Shaping a minibinder for a cyanobacterial McjB domain protein

The target was the microcin J25-processing protein McjB C-terminal domain-containing protein from Cyanophyceae.

Target sequence: MQSDLLNLCSQARQFLEPRWLLLHQSWGDPQPKTTSEYMCRYTSIFLKAILNVGNCPSWRLVAGRPIAREYEGTQKGCFGFRRSDGLFFDHCWVQSSNLIVDITADQFEDKAIIITPIGDSRYCPNLEEANFYDDITKLSHRPQKWLREWNEDIAELI

Starting binder sequence: SFLELLRRELDEMEEFIDSLFSSSSSSDEAQDFIDYLIDILRQGFYNFVNRYLSSSGSDSDDSEVEEFNRRFREIIKKKSERLLERLAESQ

Structure prediction before any mutation:
């Protein structure tokens, strides 16, 4: 069950890595340390779609966006992905009722694929799917293209 | 406060970048690049704040703030020049 999930995430990452590279190359210098930088929202939309194949879709988009703390008038607390040095990063991943799945965490010097129970202290959400409308126009075309190509690859395996 | 001024300057850069690309005819690539630039700016700003504010309220180091601001302005400049170059090629 979880080994099938890990296999799918590994396949998705192998499929996506050259596509992440092409985007960063088209954006020019400076190049990131990992091709996964900035890819978490595109990738999570893609991943949600391939995980929800079937009769019982259960995966949703979740994000954390850090907010600045000031002496007055700022919201307390930190959100996002908490790296081991305590810094928080804007991040997006997918969740079910009991699991977190993230395939872009190597940008934070963590594992490339993380499958972990809800409550993992690295994941500090403050945004749910309804709050993603701010990003919708830029997010819709890229994962849709990737999903088309992904489905062509699966058709070749028949 | 210094952090408020820094945040305002970063917000102004973000608005400028958005206005440069809002008239582009190559909307998908331009929008992707604009969002990438905004993400770099947001991450850099938060990393700076988190490093200096989460350390028990220590005052910000002015030289580190200036170096941070210089680096991110340089990154934004290079990426913006690249985008403008690509937009000229698409026209």
């Amino acid at each position: 069950m979880q080994s099938d999930l890990l296999n799918l995430c590994s396949q998705a990452r192998q499929f996506l890595e050259p596509r992440w590279l092409l985007l960063h190359q088209s954006w020019g210098d400076p190049q990131p340390k990992t091709t996964s930088e900035y890819m978490c929202r595109y990738t999570s939309i893609f991943l949600k779609a391939i995980l929800n194949v079937g009769n019982c879709p259960s995966w949703r988009l979740v994000a954390g966006r850090p907010i600045a703390r000031e002496y007055e008038g700022t919201q307390k607390g930190c959100f996002g992905f908490r790296r081991s040095d305590g810094l928080f990063f804007d991040h997006c991943w997918v969740q079910s009722s009991n699991l977190i799945v993230d395939i872009t965490a190597d940008q934070f010097e963590d594992k490339a694929i993380i499958i972990t129970p809800i409550g993992d202290s690295r994941y500090c959400p403050n945004l749910e799917e309804a709050n993603f409308y701010d990003d919708i126009t830029k997010l819709s075309h890229r994962p849709q293209k990737w999903l088309r190509e992904w489905n062509e690859d699966i058709a070749e395996l028949i | 406060s210094f952090l408020e001024l820094l945040r305002r300057e970063l917000d102004e850069m973000e608005e400028f970048i958005d206005s440069l690309f809002s008239s582009s005819s190559s909307s998908d690539e331009a929008q992707d690049f604009i969002d990438y630039l905004i993400d770099i700016l947001r991450q850099g700003f938060y990393n700076f704040v988190n490093r200096y504010l989460s350390s028990s309220g220590s005052d910000s180091d002015d030289s580190e703030v200036e170096e941070f601001n210089r680096r991110f302005r340089e990154i934004i400049k290079k990426k913006s020049e690249r985008l403008l170059e690509r937009l000229a090629e698409s026209q």

All structures and binding effects here were computed rather than measured, and may be mistaken.

The first candidate, Y46R in the binder's second helix, was predicted to weaken binding. Tyr46 had rested against the target's Pro66 and Phe88, whereas the arginine version could not be placed reliably on the target. An aromatic ring probably suited those nonpolar rings better than a flexible, positive side chain did, especially with the target's Arg65 nearby. The starting design remained the current lead.

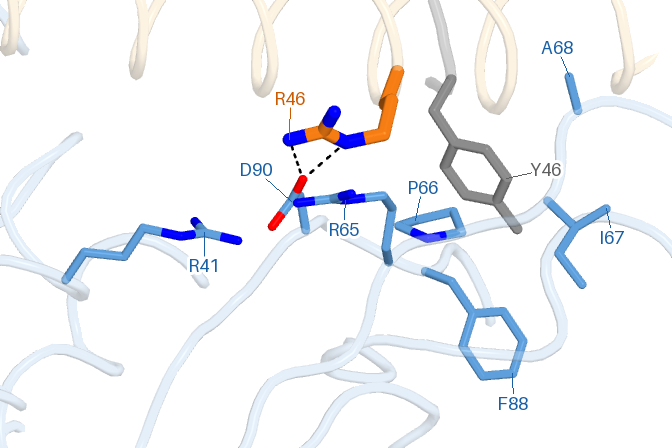
Y46R beside the target's Arg65, Pro66 and Phe88, with the old side chain in gray, the new one in orange and target residues in blue. Only one of the repeated predictions is pictured each time, with dashes for its possible hydrogen bonds; only those that persist from model to model count as bonds in the text.

N47F, one position along, left predicted binding about the same and was not kept. Asn47 had touched the target's Phe89, and phenylalanine lay against the target's Leu87 instead. The larger side chain seemed merely to trade one neighbor on that strand for another.

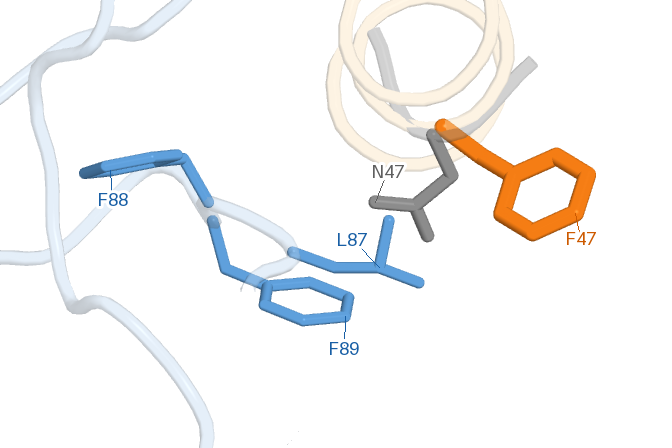
N47F with the target's Leu87, Phe88 and Phe89.

F33Y, earlier in the second helix, was predicted to weaken binding and was set aside. Phe33 had packed against the target's Trp27, but no dependable arrangement of the complex emerged with tyrosine. Its hydroxyl, held at the tip of a rigid ring, may have been hard to accommodate there.

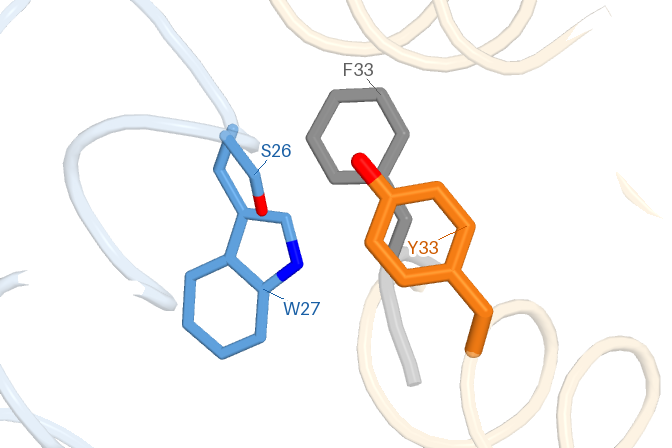
F33Y laid onto the earlier design's pose, near the target's Ser26 and Trp27.

N50Q, toward the far end of the same helix, was predicted to strengthen binding and became the current lead. Asn50 had contacted only the target's Leu87. Glutamine kept that contact and reached the target's Phe88, both packing against it and hydrogen bonding to its backbone. The extra methylene group plausibly supplied the length needed to meet this strand.

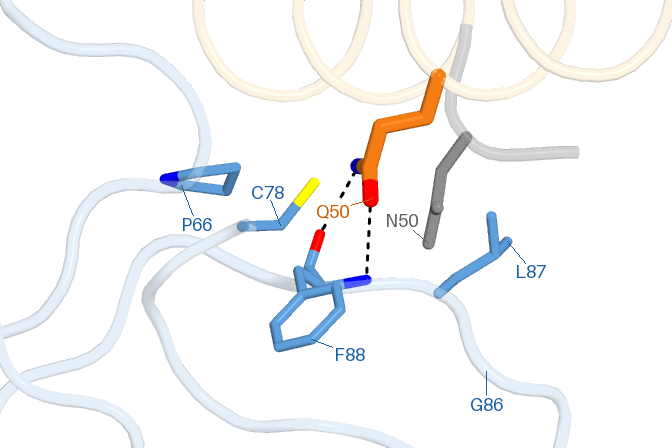
N50Q with the target's Pro66, Leu87 and Phe88.

With D32M, in the second helix, binding was predicted to weaken, so the current lead stood. Asp32 had formed a salt bridge with the target's Arg142 and hydrogen bonds with its Tyr42 and His141. Uncharged methionine was a poor chemical substitute for those interactions, which may explain why this candidate's position on the target was uncertain.

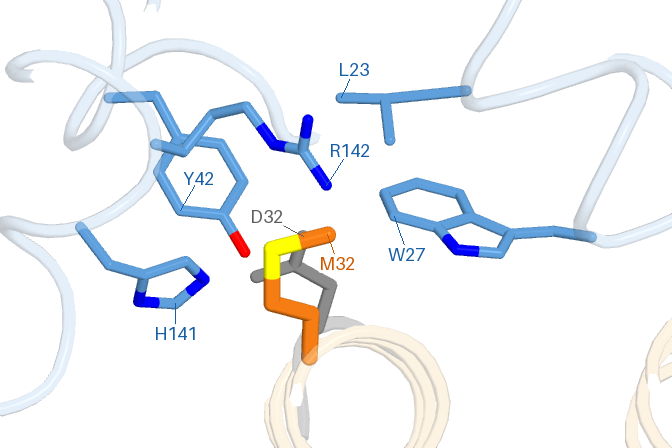
D32M laid onto the earlier design's pose, among the target's Tyr42, His141 and Arg142.

D32Y, at the same site, was predicted to weaken binding sharply and was dropped. The model again offered no trustworthy view of the new contacts. Tyrosine could in principle hydrogen bond, but it added bulk and had no charge to pair with the target's Arg142. Both replacements pointed to a preference for a small, acidic side chain.

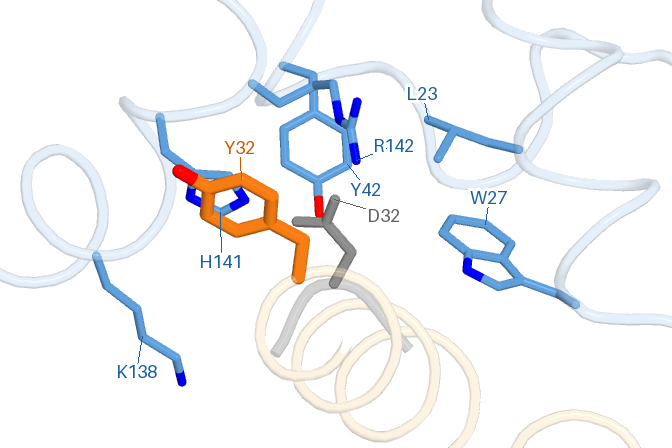
D32Y laid onto the earlier design's pose, with the target's Tyr42, Lys138, His141 and Arg142.

F45Y, also in the second helix, was predicted to strengthen binding and joined N50Q in the current lead. Phe45 had made no consistent contact with the target, and tyrosine only grazed the target's Ala68. Elsewhere, the binder's Asp35 gained packing against the target's Lys138, and the binder's Gln43 gained a hydrogen bond to the backbone of the target's Phe88. The benefit may have been indirect, since the tyrosine's own contact hardly explained it.

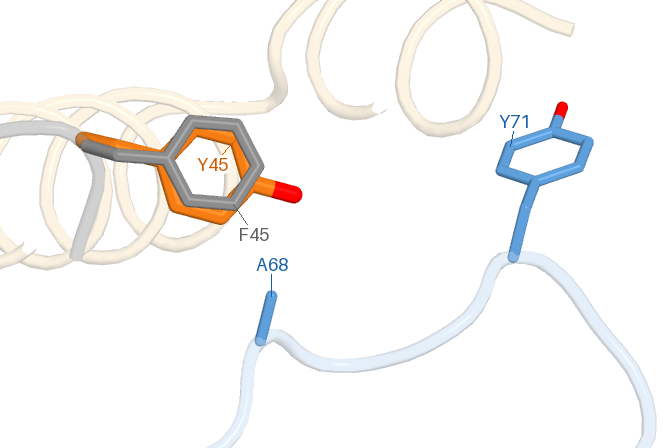
F45Y near the target's Ala68 and Tyr71.

The second-helix replacement Y36H was predicted to weaken binding, and the current lead was unchanged. Tyr36 had nestled against the target's His24, Trp27 and Tyr38. Histidine packed against the target's Trp27, Met39 and Tyr42, with hydrogen bonds to Trp27 and the Tyr38 backbone. The binder also shifted: its Arg42 gained a salt bridge to the target's Asp135, but its Asp32 lost the hydrogen bond to the target's Tyr42 and its Asp35 lost a salt bridge to the target's Lys138. In this sequence, the rearrangement apparently cost more than it returned.

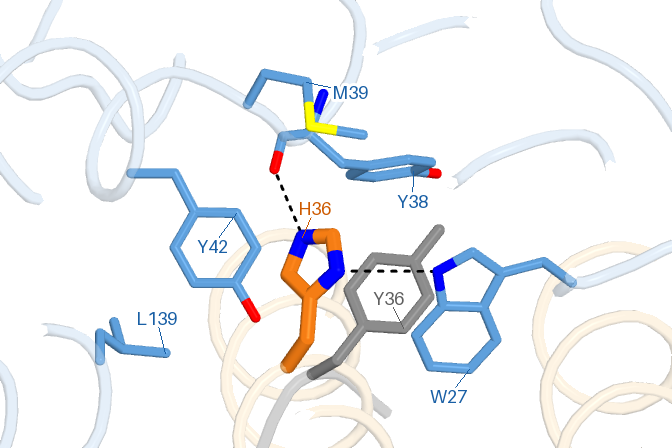
Y36H with the target's Trp27, Tyr38, Met39 and Tyr42, the old binder laid onto the new pose.

S25P, in a binder loop, was predicted to weaken binding greatly and was discarded. Neither serine nor proline held a lasting contact with the target. Farther away, some packing was gained, but the binder's Asp35 lost its salt bridge and its Gln43 lost the hydrogen bond to the target's Phe88. Proline restricts the backbone and may have disturbed how the loop positioned the second helix, though the contacts did not establish this.

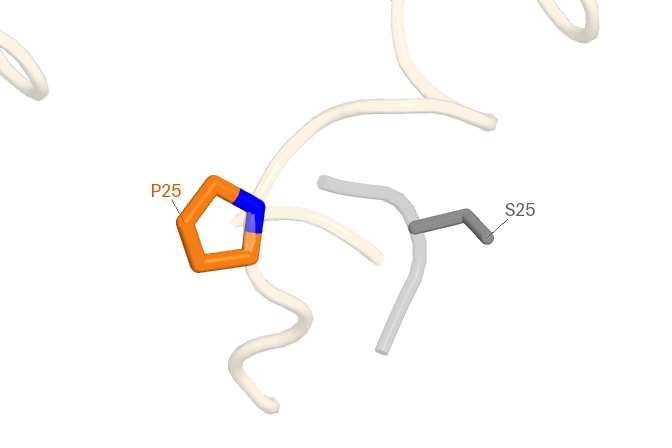
S25P with the old binder laid onto the new pose and no target residue close enough to be drawn.

D35N, back in the second helix, made little difference to predicted binding and was not carried forward. Aspartate had packed against the target's Lys138 and paired with its charge. Neutral asparagine instead hydrogen bonded to the target's Tyr42 and leaned on its Leu139. These contacts seemingly compensated, suggesting that negative charge was dispensable here.

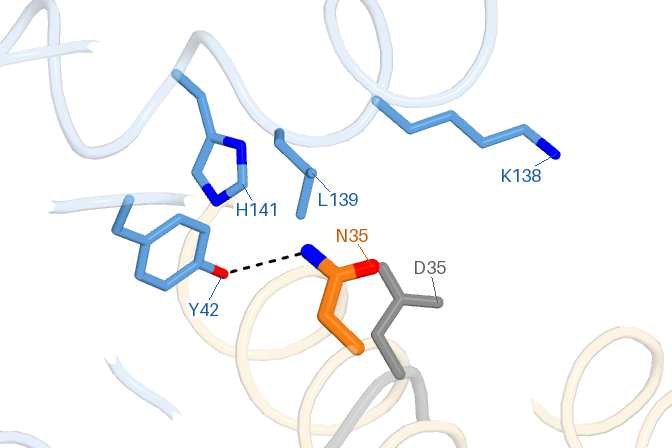
D35N among the target's Tyr42, Lys138 and Leu139.

Y36N was predicted to weaken binding severely and was rejected. With the binder's Tyr36 no longer there to meet the target's His24, Trp27 and Tyr38, the complex had no well-defined arrangement. Asparagine was probably too small and polar to stand in for a ring among these aromatic neighbors.

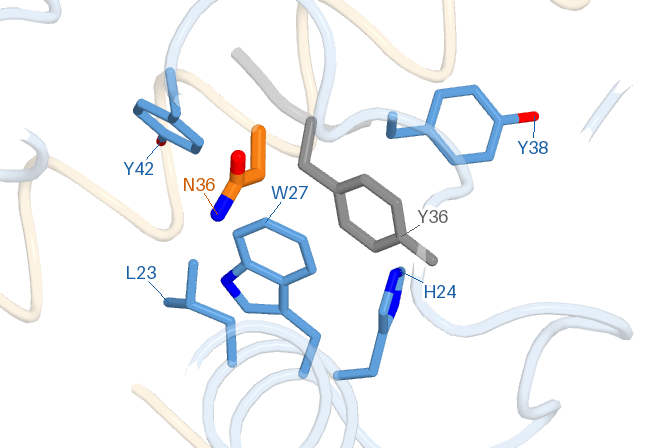
Y36N laid onto the earlier design's pose, beside the target's His24, Trp27 and Tyr38.

For K79L, in the binder's third helix, the prediction was much weaker binding, so lysine stayed. Lys79 had hydrogen bonded to the backbone of the target's Trp27, Gly28 and Pro30 while lying against its Asp29. The leucine candidate could not be positioned with any certainty. A shorter hydrocarbon side chain had nothing to donate to backbone oxygens, a likely reason for the drop.

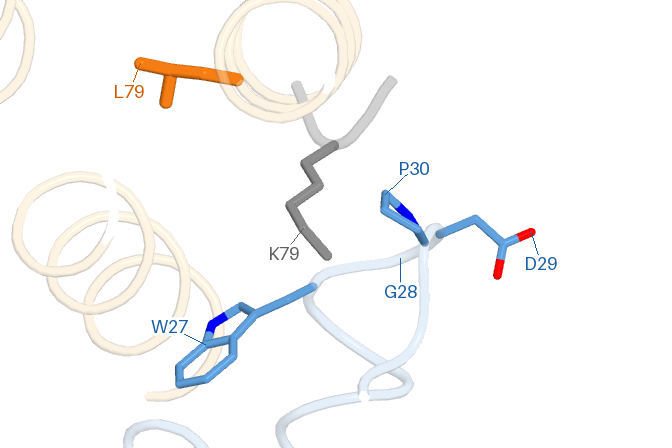
K79L laid onto the earlier design's pose, along the target's Trp27, Gly28, Asp29 and Pro30.

Q50M left predicted binding essentially unchanged, and glutamine was retained. Methionine only brushed the target's Leu87, giving up glutamine's packing and hydrogen bond with the target's Phe88, while the binder's Tyr46 picked up packing on that ring. The hydrogen bond therefore looked replaceable, and side-chain length may have mattered more.

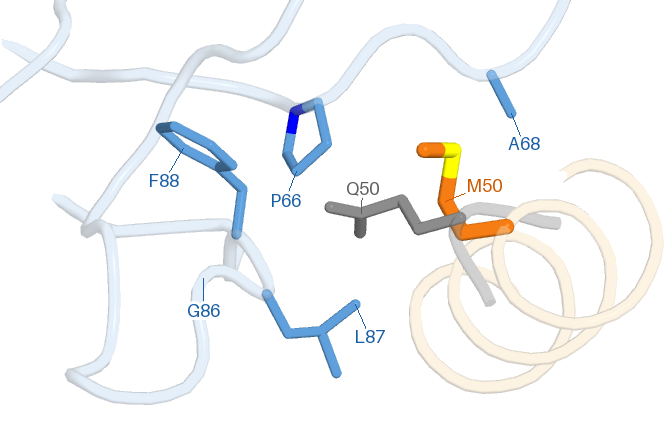
Q50M near the target's Pro66, Leu87 and Phe88.

F33Q was predicted to strengthen binding and was added to the current lead. Where the binder's Phe33 had packed against the target's Trp27, glutamine hydrogen bonded to it, and the binder moved on the target. Its Glu29 gained a salt bridge to the target's Arg142, and its Tyr36 reached the target's Met39 and Tyr38 backbone, although its Asp35 lost the salt bridge to the target's Lys138. A slim, flexible side chain may have allowed a fit that neither phenylalanine nor tyrosine did.

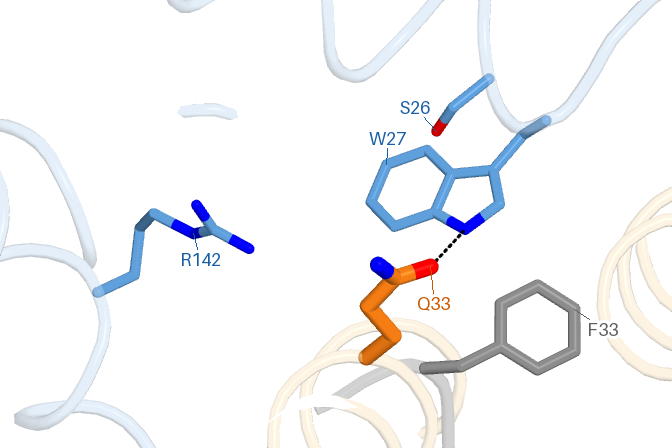
F33Q with the target's Ser26, Trp27 and Arg142, the old binder laid onto the new pose.

Y36H, now made alongside the binder's Gln33, was predicted to strengthen binding and was kept. Tyr36 had been touching the target's Trp27, Tyr38, Met39, Tyr42 and Leu139. Histidine retained only the packing on Met39 and Tyr42 and the hydrogen bond to the Tyr38 backbone. The target's Trp27 gained contact with the binder's Leu83 but lost its contacts with the binder's Gln33 and Ile40, so contacts alone did not explain the gain. Only F33Q separated this candidate from the earlier Y36H, and it may already have seated the binder in a way that suited the smaller ring.

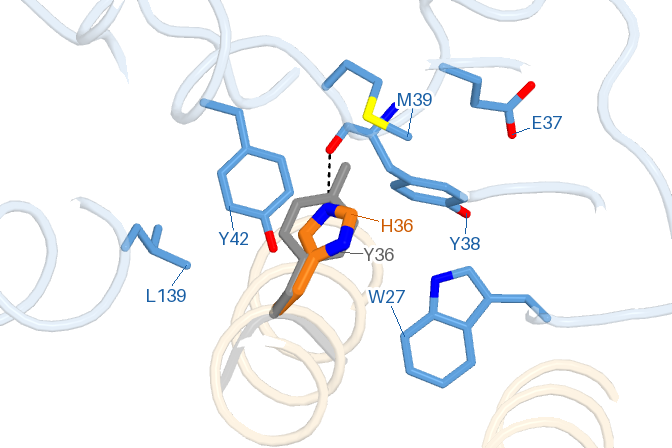
Y36H among the target's Trp27, Tyr38, Met39, Tyr42 and Leu139.

The best design overall was F33Q/Y36H/F45Y/N50Q. It was predicted to bind far more strongly than the starting design, with a confidently modelled interface.

Final binder sequence: SFLELLRRELDEMEEFIDSLFSSSSSSDEAQDQIDHLIDILRQGYYNFVQRYLSSSGSDSDDSEVEEFNRRFREIIKKKSERLLERLAESQ

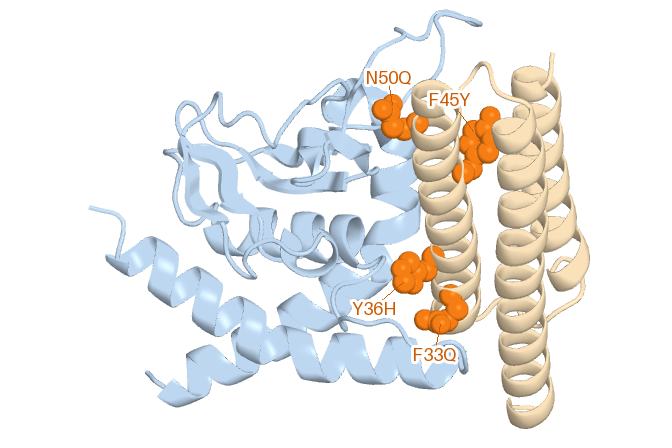
The whole final complex, with the target in pale blue, the binder in pale orange and the side chains that differ from the start as orange spheres.

For this target, the predictions favored an interface carried by the binder's second helix, with the third helix covering the target's Ser26, Trp27 and Pro30. On the binder, they favored a small acid at position 32, facing the target's Tyr42, His141 and Arg142, and lysine at 79, beside the target's Trp27. They preferred flexible glutamine at 33 and a ring at 36, best chosen together, since histidine beat tyrosine only with Gln33 present. Near the target's Arg65 to Ala68 loop and Phe88, they favored tyrosines at binder positions 45 and 46 and a longer side chain, glutamine or methionine, at 50. Positions 35 and 47 tolerated the replacements tried. The predictions argued against proline at 25, large uncharged residues at 32, tyrosine at 33, asparagine at 36, arginine at 46 and leucine at 79.